The target is ATP synthase subunit delta from Pelagibacter ubique.

Target sequence: MSKNKGFSETSAGRYSLALYELAVEANNLNEIEVHSASIINLITSSEDFKSLIKDPTNNKEDQLNALSKISEQYKLNELLTKFLSFLISKRRFFYVDKILKSFVETCSVKRGELKAELTSAKDLTENEINNIKEELTKNFSSKIKLNYKHDASLIGGLIVQVGSTMVDTSIKNKLQQIENRMIEA

Starting minibinder sequence: GPEEEKKFKDALKFGRELRRELMANLEQYFRMLGGSNEEEFKKLEKEAKKKFDKLFDPYMNRLFN

Modelled complex:
């Protein structure tokens, strides 16, 4: 595929940083972040909105009219609405999902949050997830953004990856380590 | 003989140390969850000890048979 046909993640980053800088200058960062997350959820949950973005038969005016309606219905921040209109005018609205996800990530990074991946042998309760987040926050002295997945093959325990650091309490992996040490002894 | 008896005692000591490491791993897991489900911990502890024995028994047999 030609790289000039595709929208690169570097390009998503440039639009996202531009939105971030505008939001900071307007002293509206928190509201724009919240509204951007809402639009991301709308893309996932509404086939009509997804089609508006992805269907090549929609012209700019159709997208602008729909955006105006959505902005009024959801009381979207005016700067965010103008930014989305700009994306339509530049024929980049197709990539709005990538751009807004990159923006939300930029906000998280700028707040100093650390991203943690949690894999657990069992389905964790909300209280258990919160306890793990608290333990990680204490250990890393930073707010933790925790992404969770279930993997029953671990037998028991959990694995947490924070940057280059891994905490592995899985019974499967520990028993494998023990077996290896018995073989070497 | 005395040499074989020492080898046997050393293997048992090694096994106890490894078993202790497994239990410490379980304790860390339970602490991270907030320590709220002791029944689940005890069930998992029994399972882990059973799986450990399935590794240790063949190890001892290999050393002394």
């Amino acid at each position: 595929m030609s790289k000039n046909k595709g929208f690169s993640e570097t390009s998503a980053g440039r639009y996202s940083l531009a939105l971030y800088e505008l939001a900071v200058e307007a002293n509206n960062l928190n509201e724009i972040e919240v509204h951007s997350a809402s639009i991301i959820n709308l893309i996932t949950s509404s086939e009509d909105f997804k089609s508006l973005i992805k269907d090549p038969t929609n012209n700019k005016e159709d997208q602008l009219n729909a955006l105006s309606k959505i902005s009024e219905q959801y009381k979207l921040n005016e700067l965010l609405t103008k930014f989305l209109s700009f994306l339509i005018s530049k024929r980049r609205f197709f990539y709005v999902d990538k751009i807004l996800k990159s923006f939300v990530e930029t906000c998280s990074v700028k707040r100093g949050e650390l991203k943690a991946e949690l894999t657990s042998a069992k389905d964790l309760t909300e209280n258990e997830i919160n306890n793990i987040k608290e333990e990680l926050t204490k250990n890393f002295s930073s707010k933790i953004k925790l992404n969770y997945k279930h993997d029953a093959s671990l037998i028991g325990g959990l694995i947490v990856q924070v940057g280059s650091t891994m905490v592995d309490t899985s019974i499967k992996n520990k028993l494998q380590q023990i077996e290896n040490r018995m073989i070497e002894a | 003989g005395p040499e074989e008896e020492k080898k046997f005692k050393d293997a048992l000591k090694f096994g106890r140390e490894l078993r202790r490491e497994l239990m410490a791993n379980l304790e860390q897991y339970f602490r991270m969850l907030g320590g709220s489900n002791e029944e689940e911990f005890k069930k998992l502890e029994k399972e882990a000890k059973k799986k450990f024995d399935k590794l240790f028994d063949p190890y001892m047999n290999r050393l002394f048979n």

Nothing here was measured: all structures and effects on binding are computational predictions.

Q: Is F56V predicted to make this binder stickier to the target?

A: No, far less sticky, so the starting design remains the incumbent. Phe56, in the binder's second helix, rests against the target's Met182. Valine still reaches that methionine, but the neighbouring binder residue Leu55 loses touch with it. A small branched side chain probably covers the flexible, greasy methionine less well than a broad ring does.

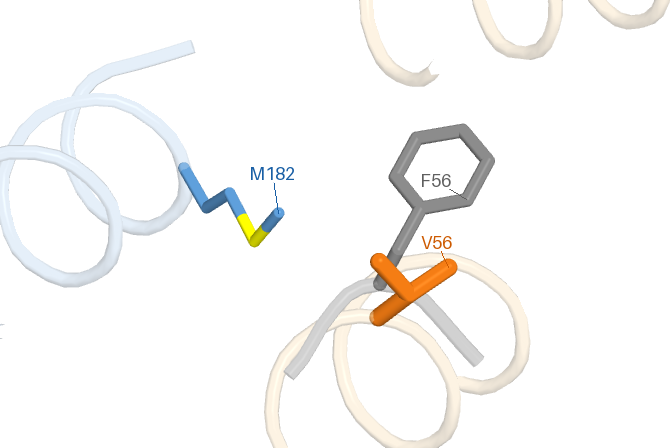
F56V beside target Met182, with the old side chain in grey, the new one in orange and target residues in blue. The close-ups each come from a single predicted structure, whose polar contacts are dashed; a bond that most other predictions lack is treated as absent in the text.

Q: Does L33I favour or disfavour binding in the prediction?

A: It favours binding, and this candidate becomes the incumbent. Leu33, in the binder's first helix, touches target Glu128 and makes a backbone hydrogen bond to target Asn131. Isoleucine gives up that bond and lies against both Glu128 and Ile132, while binder Asn25 gains a hydrogen bond to the backbone of target Ser170. The two side chains are equally large and both hydrophobic, so the benefit may come from shape, as isoleucine branches closer to the backbone.

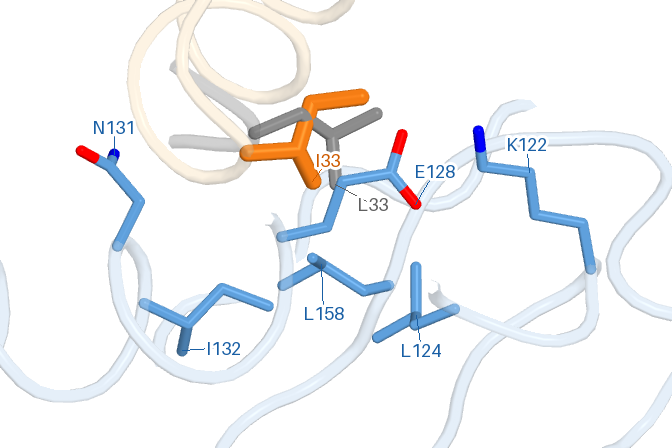
L33I among target Lys122, Leu124, Glu128, Asn131, Ile132 and Leu158.

Q: Could you say whether R31H together with E47I is expected to be a favourable change for binding?

A: Yes, favourable, and both mutations join Ile33 in the new incumbent. In the binder's first helix, Arg31 only grazes target Glu135, whereas histidine settles against it. In the second helix, position 47 makes just glancing contact with target Ile155, whether it holds glutamate or isoleucine. The compact histidine may fit better, or removing a charge near a hydrophobic target residue may help. Because the mutations arrive together, neither can take the credit.

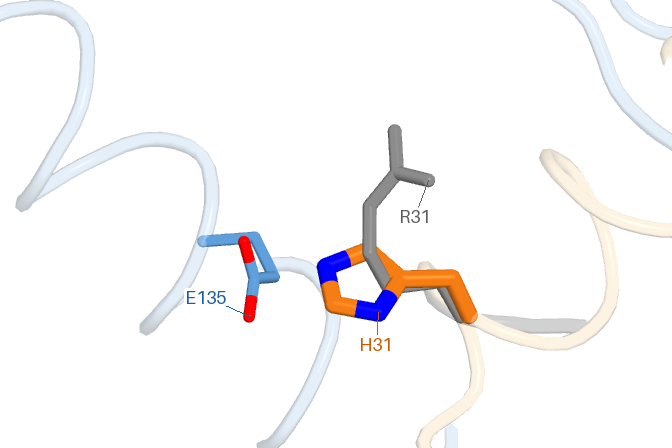
R31H beside target Glu135.

Q: Which tag fits the predicted binding of the Y29F plus I33A candidate: better, worse or tie?

A: Worse, by a wide margin, and the incumbent stays. Tyr29, in the binder's first helix, lies against target Gly157 and Leu158. Phenylalanine keeps Gly157 but trades Leu158 for Thr169. Alanine at 33 loses target Ile132 and merely brushes Leu124 and Glu128. Binder Asn25 also loses its hydrogen bonds to the backbone of target Thr169 and Ser170. New contacts from binder Leu22 and Ile47 do not compensate. The missing hydroxyl, the lost bulk at 33, or both could be responsible.

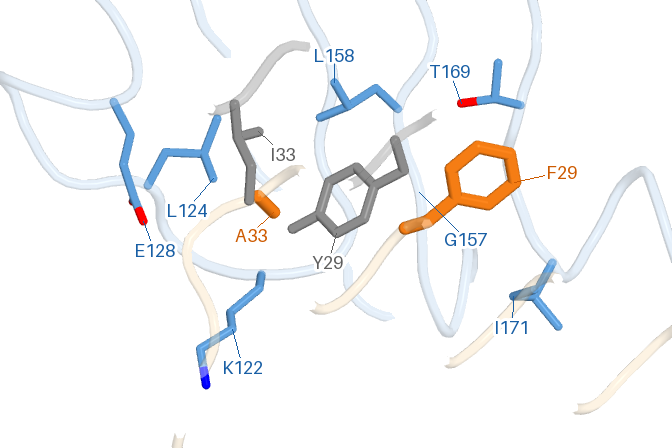
Y29F and I33A with target Lys122, Leu124, Glu128, Gly157, Leu158, Thr169 and Ile171.

Q: Should we expect F14E to make the binder stickier?

A: No, it is predicted to be much less sticky, and the mutation is dropped. Phe14, in the binder's first helix, covers target Arg181, Met182 and Ala185. Glutamate might seem a natural partner for the arginine, yet it forms no lasting contact with the target. Binder Leu18 also loses Arg181, and binder Met32 loses target Val167. This patch appears to need a broad nonpolar surface more than an opposite charge.

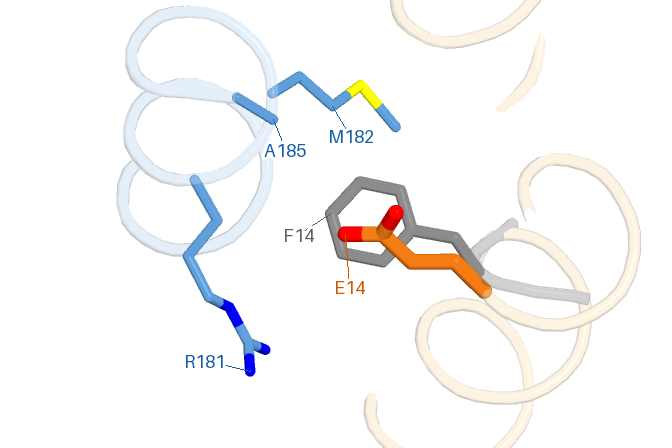
F14E near target Arg181, Met182 and Ala185.

Q: Is L22K computed to favour or disfavour binding?

A: It strongly disfavours binding, leaving the incumbent in place. Leu22, in the binder's first helix, nestles against Lys174 and Leu175 on a target helix. With lysine here, the binder cannot be placed reliably on the target, so there are no new contacts to read. A likely cause is that lysine brings a positive charge into a greasy site, right beside the target's own lysine.

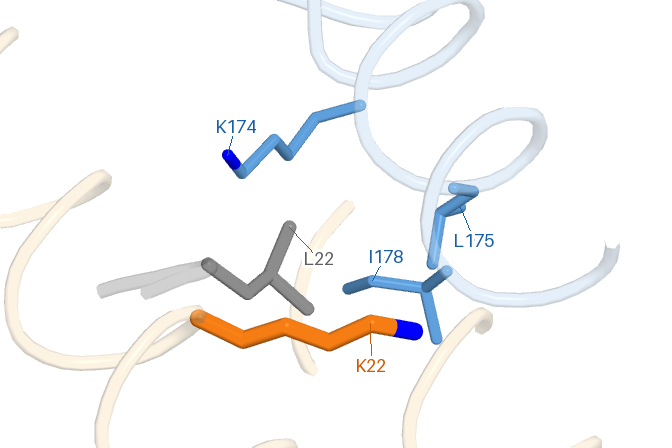
L22K laid onto the earlier design's pose, with target Lys174, Leu175 and Ile178.

Q: Would you call I33L a favourable change for predicted binding?

A: No, unfavourable, so Ile33 is kept. This mutation restores the original leucine in a binder that now carries His31 and Ile47. Leucine touches target Glu128 and Ile132, just as isoleucine does, and regains the backbone hydrogen bond to Asn131, while binder Met32 loses target Val167. Isoleucine thus comes out ahead in both backgrounds. Reaching Ile132 cannot be the whole reason, and the contacts do not clearly explain the preference.

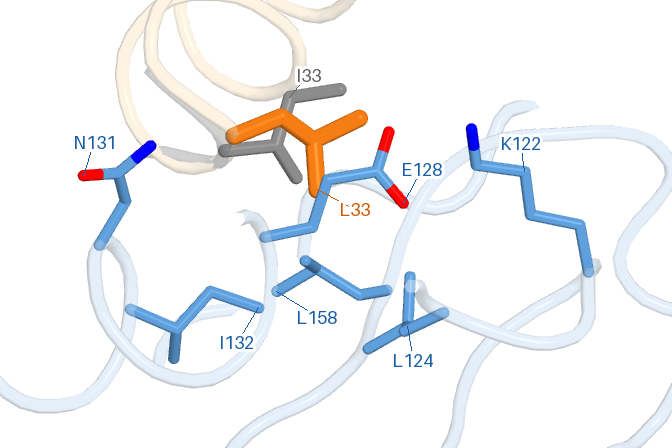
I33L among target Lys122, Leu124, Glu128, Asn131, Ile132 and Leu158.

Q: Is the L22R candidate predicted to bind better, worse or about the same?

A: Much worse, and the incumbent keeps Leu22. Where leucine meets target Lys174 and Leu175, arginine leaves the complex without a trustworthy arrangement. Like lysine, it is long and positively charged. The matching outcomes suggest that this site cannot accommodate such a side chain, even one with a partly hydrocarbon stem.

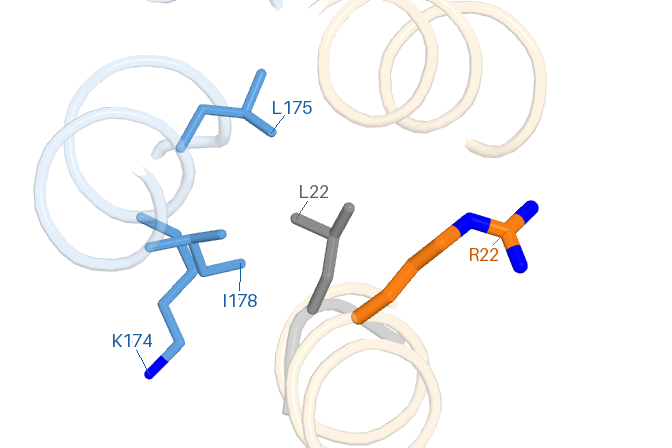
L22R laid onto the earlier design's pose, with target Lys174, Leu175 and Ile178.

Q: Do Y29K and F52H together make the modelled binder stickier?

A: No, far less sticky, and neither is retained. In the incumbent, Tyr29 meets target Gly157 and Leu158, while Phe52 in the binder's second helix sits against target Ile178 and Met182. The candidate has no dependable position on the target. Putting a charge at one nonpolar patch and a smaller, more polar ring at another could plausibly weaken both, but their shares of the damage cannot be separated.

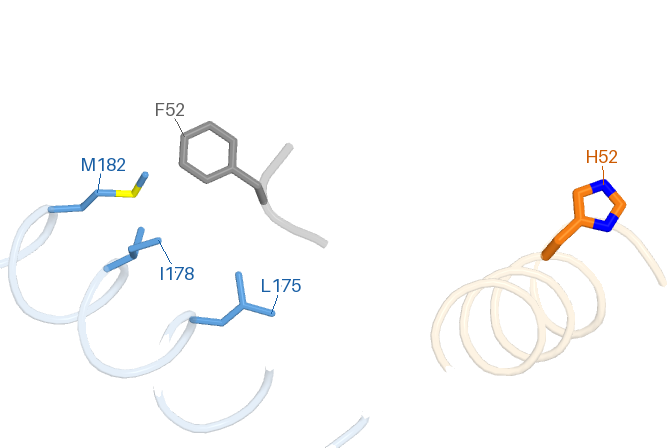
F52H laid onto the earlier design's pose, with target Leu175, Ile178 and Met182.

Q: Does the prediction show E21V favouring or disfavouring binding?

A: It heavily disfavours binding, so the incumbent stands. Glu21, in the binder's first helix, forms salt bridges with target Lys174 and Arg181. Valine is short and uncharged and can make neither, and the binder's placement becomes uncertain. The glutamate probably helps fix the two proteins in register by pairing with these positive charges. Here a more hydrophobic residue is no advantage.

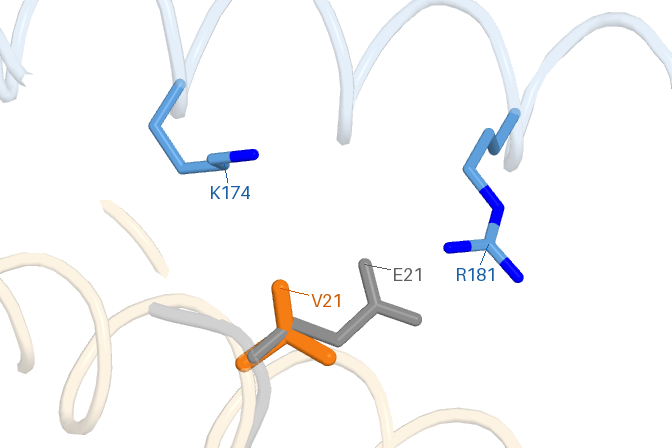
E21V with target Lys174 and Arg181.

Q: Could you say whether L26A is a favourable change for modelled binding?

A: No, very unfavourable, and Leu26 stays. This residue of the binder's first helix only skims target Ile171, as does alanine, so its own contacts explain little. The differences lie nearby: binder Asn25 and Gln28 no longer rest against target Thr169, and Asn25 loses its hydrogen bond to Ser170. Binder Leu22 and Tyr29 gain contacts, but not enough to offset this. Leucine may act as a support that keeps its neighbours properly seated.

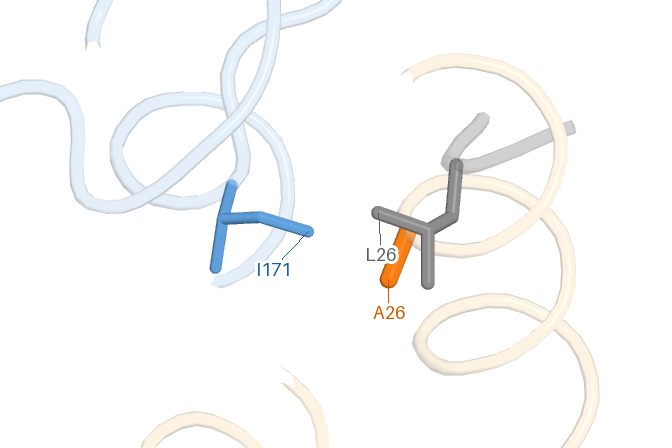
L26A beside target Ile171.

Q: How would you tag the expected binding of the N25H candidate: better, worse or tie?

A: Worse, and greatly so, which leaves the incumbent unchanged. Asn25, in the binder's first helix, hydrogen bonds to the backbone of target loop residues Thr169 and Ser170 and touches Thr169 and Lys174. Histidine preserves all of this except the Ser170 bond. Binder Gln28 also loses target Thr169 and binder Met32 loses target Val167, though binder Leu22 gains target Ile178. The small amide seems to match the loop backbone in a way that a bulkier ring cannot.

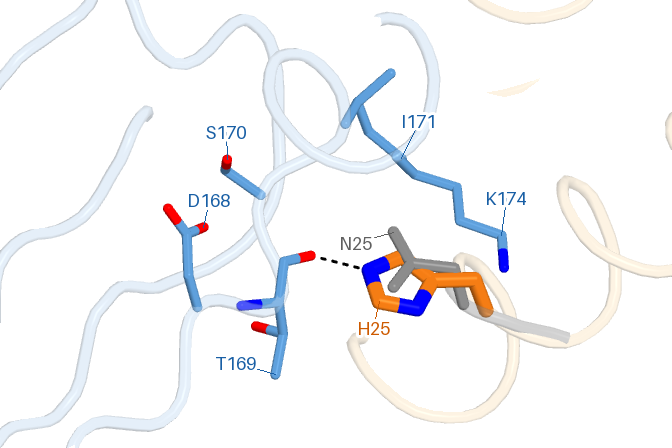
N25H with target Asp168, Thr169, Ser170, Ile171 and Lys174.

Q: Is the binder predicted to be stickier with Y29T?

A: No, much less sticky, so Tyr29 is retained. Threonine still touches target Gly157 but exchanges Leu158 for Thr169, and binder Asn25 loses its hydrogen bonds to the target loop. Extra contacts from binder Leu22 and Ile33 do not rescue the candidate. The losses resemble those in the candidate carrying Y29F, and this time position 29 alone is changed. A hydroxyl on a short side chain is apparently no substitute for tyrosine.

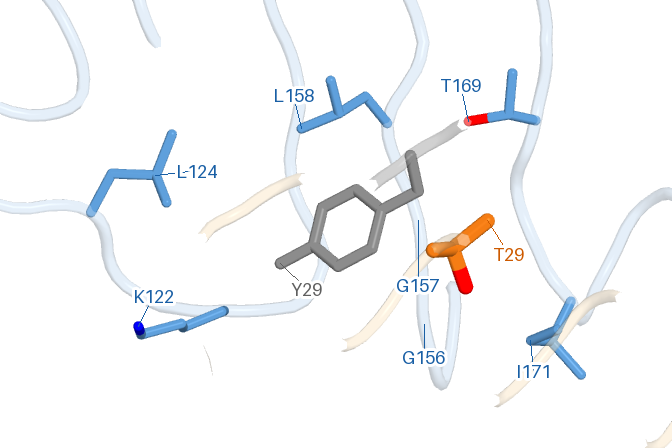
Y29T with target Lys122, Leu124, Gly156, Gly157, Leu158, Thr169 and Ile171.

Q: Is L22K combined with Y59L expected to favour or disfavour binding?

A: It sharply disfavours binding, and both mutations are discarded. In the incumbent, Leu22 contacts target Lys174 and Leu175, and Tyr59 in the binder's second helix contacts target Met182 and Ala185. No convincing bound arrangement emerges for the candidate. L22K does the same on its own, so we learn only that Y59L fails to rescue it.

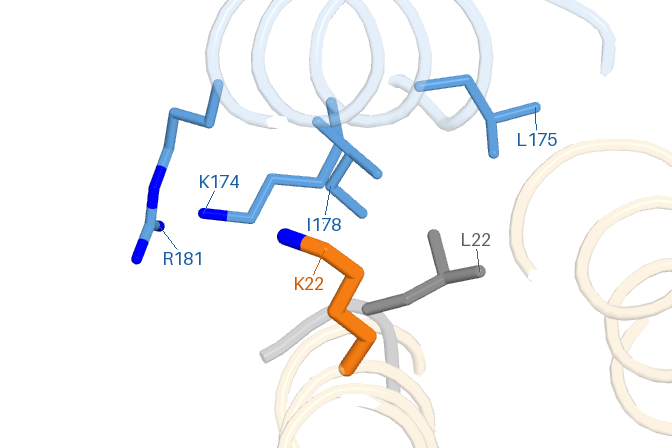
L22K laid onto the earlier design's pose, with target Lys174, Leu175, Ile178 and Arg181.

Q: Would you say that Y29L is a favourable change for computed binding?

A: No, highly unfavourable, and the incumbent holds. Leucine at binder position 29 keeps target Gly157 but touches Ile171 in place of Leu158. Once again, binder Asn25 loses its hydrogen bonds to target Thr169 and Ser170. Hydrophobicity alone seems insufficient. Tyrosine's full length and shape may be what reaches Leu158 and holds Asn25 against the loop.

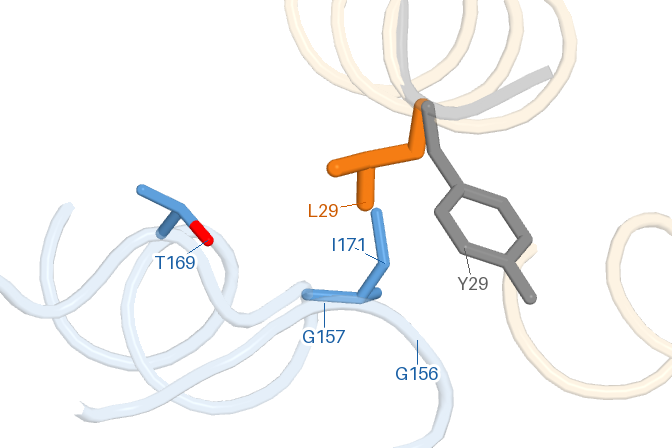
Y29L with the old binder laid onto the new pose, beside target Gly156, Gly157, Thr169 and Ile171.

The best design overall carries R31H, L33I and E47I. It is predicted to bind better than the starting design, and its interface is modelled with confidence.

Final sequence: GPEEEKKFKDALKFGRELRRELMANLEQYFHMIGGSNEEEFKKLEKIAKKKFDKLFDPYMNRLFN

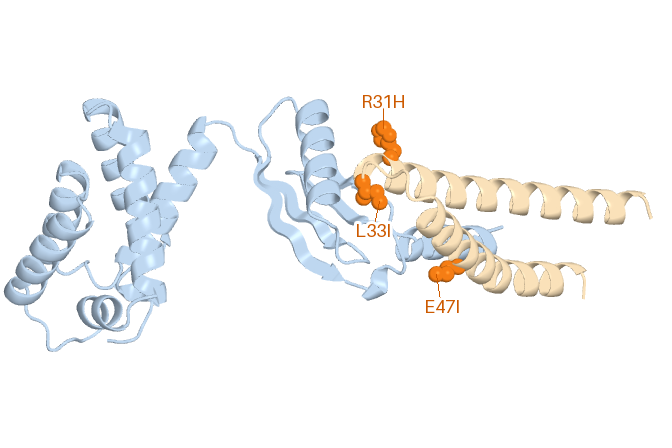
The whole final complex, with the target in pale blue, the binder in pale orange and the side chains that differ from the start as orange spheres.

Against this target, the predictions favour large nonpolar side chains along the helix running from Ile171 to Met182. The binder supplies Phe14 and Phe56 around target Met182, and Leu22 against target Lys174 and Leu175. Binder Leu18, Phe52, Leu55 and Tyr59 complete that surface, although none is tested alone. The polar residues need to be closely matched: glutamate at binder position 21 for target Lys174 and Arg181, and asparagine at 25 for the backbone of target Thr169 and Ser170.

Further along the binder, the predictions favour tyrosine at 29 against target Gly157 and Leu158, leucine at 26 as a likely support, and isoleucine over leucine at 33, beside target Glu128 and Ile132. His31 and Ile47 are supported only as a pair. The changes to avoid are putting a charge at 14 or a positive one at 22, removing the charge at 21, shrinking 26, 29 or 56, and enlarging 25, especially where a mutation pulls the binder's Asn25 off the target loop.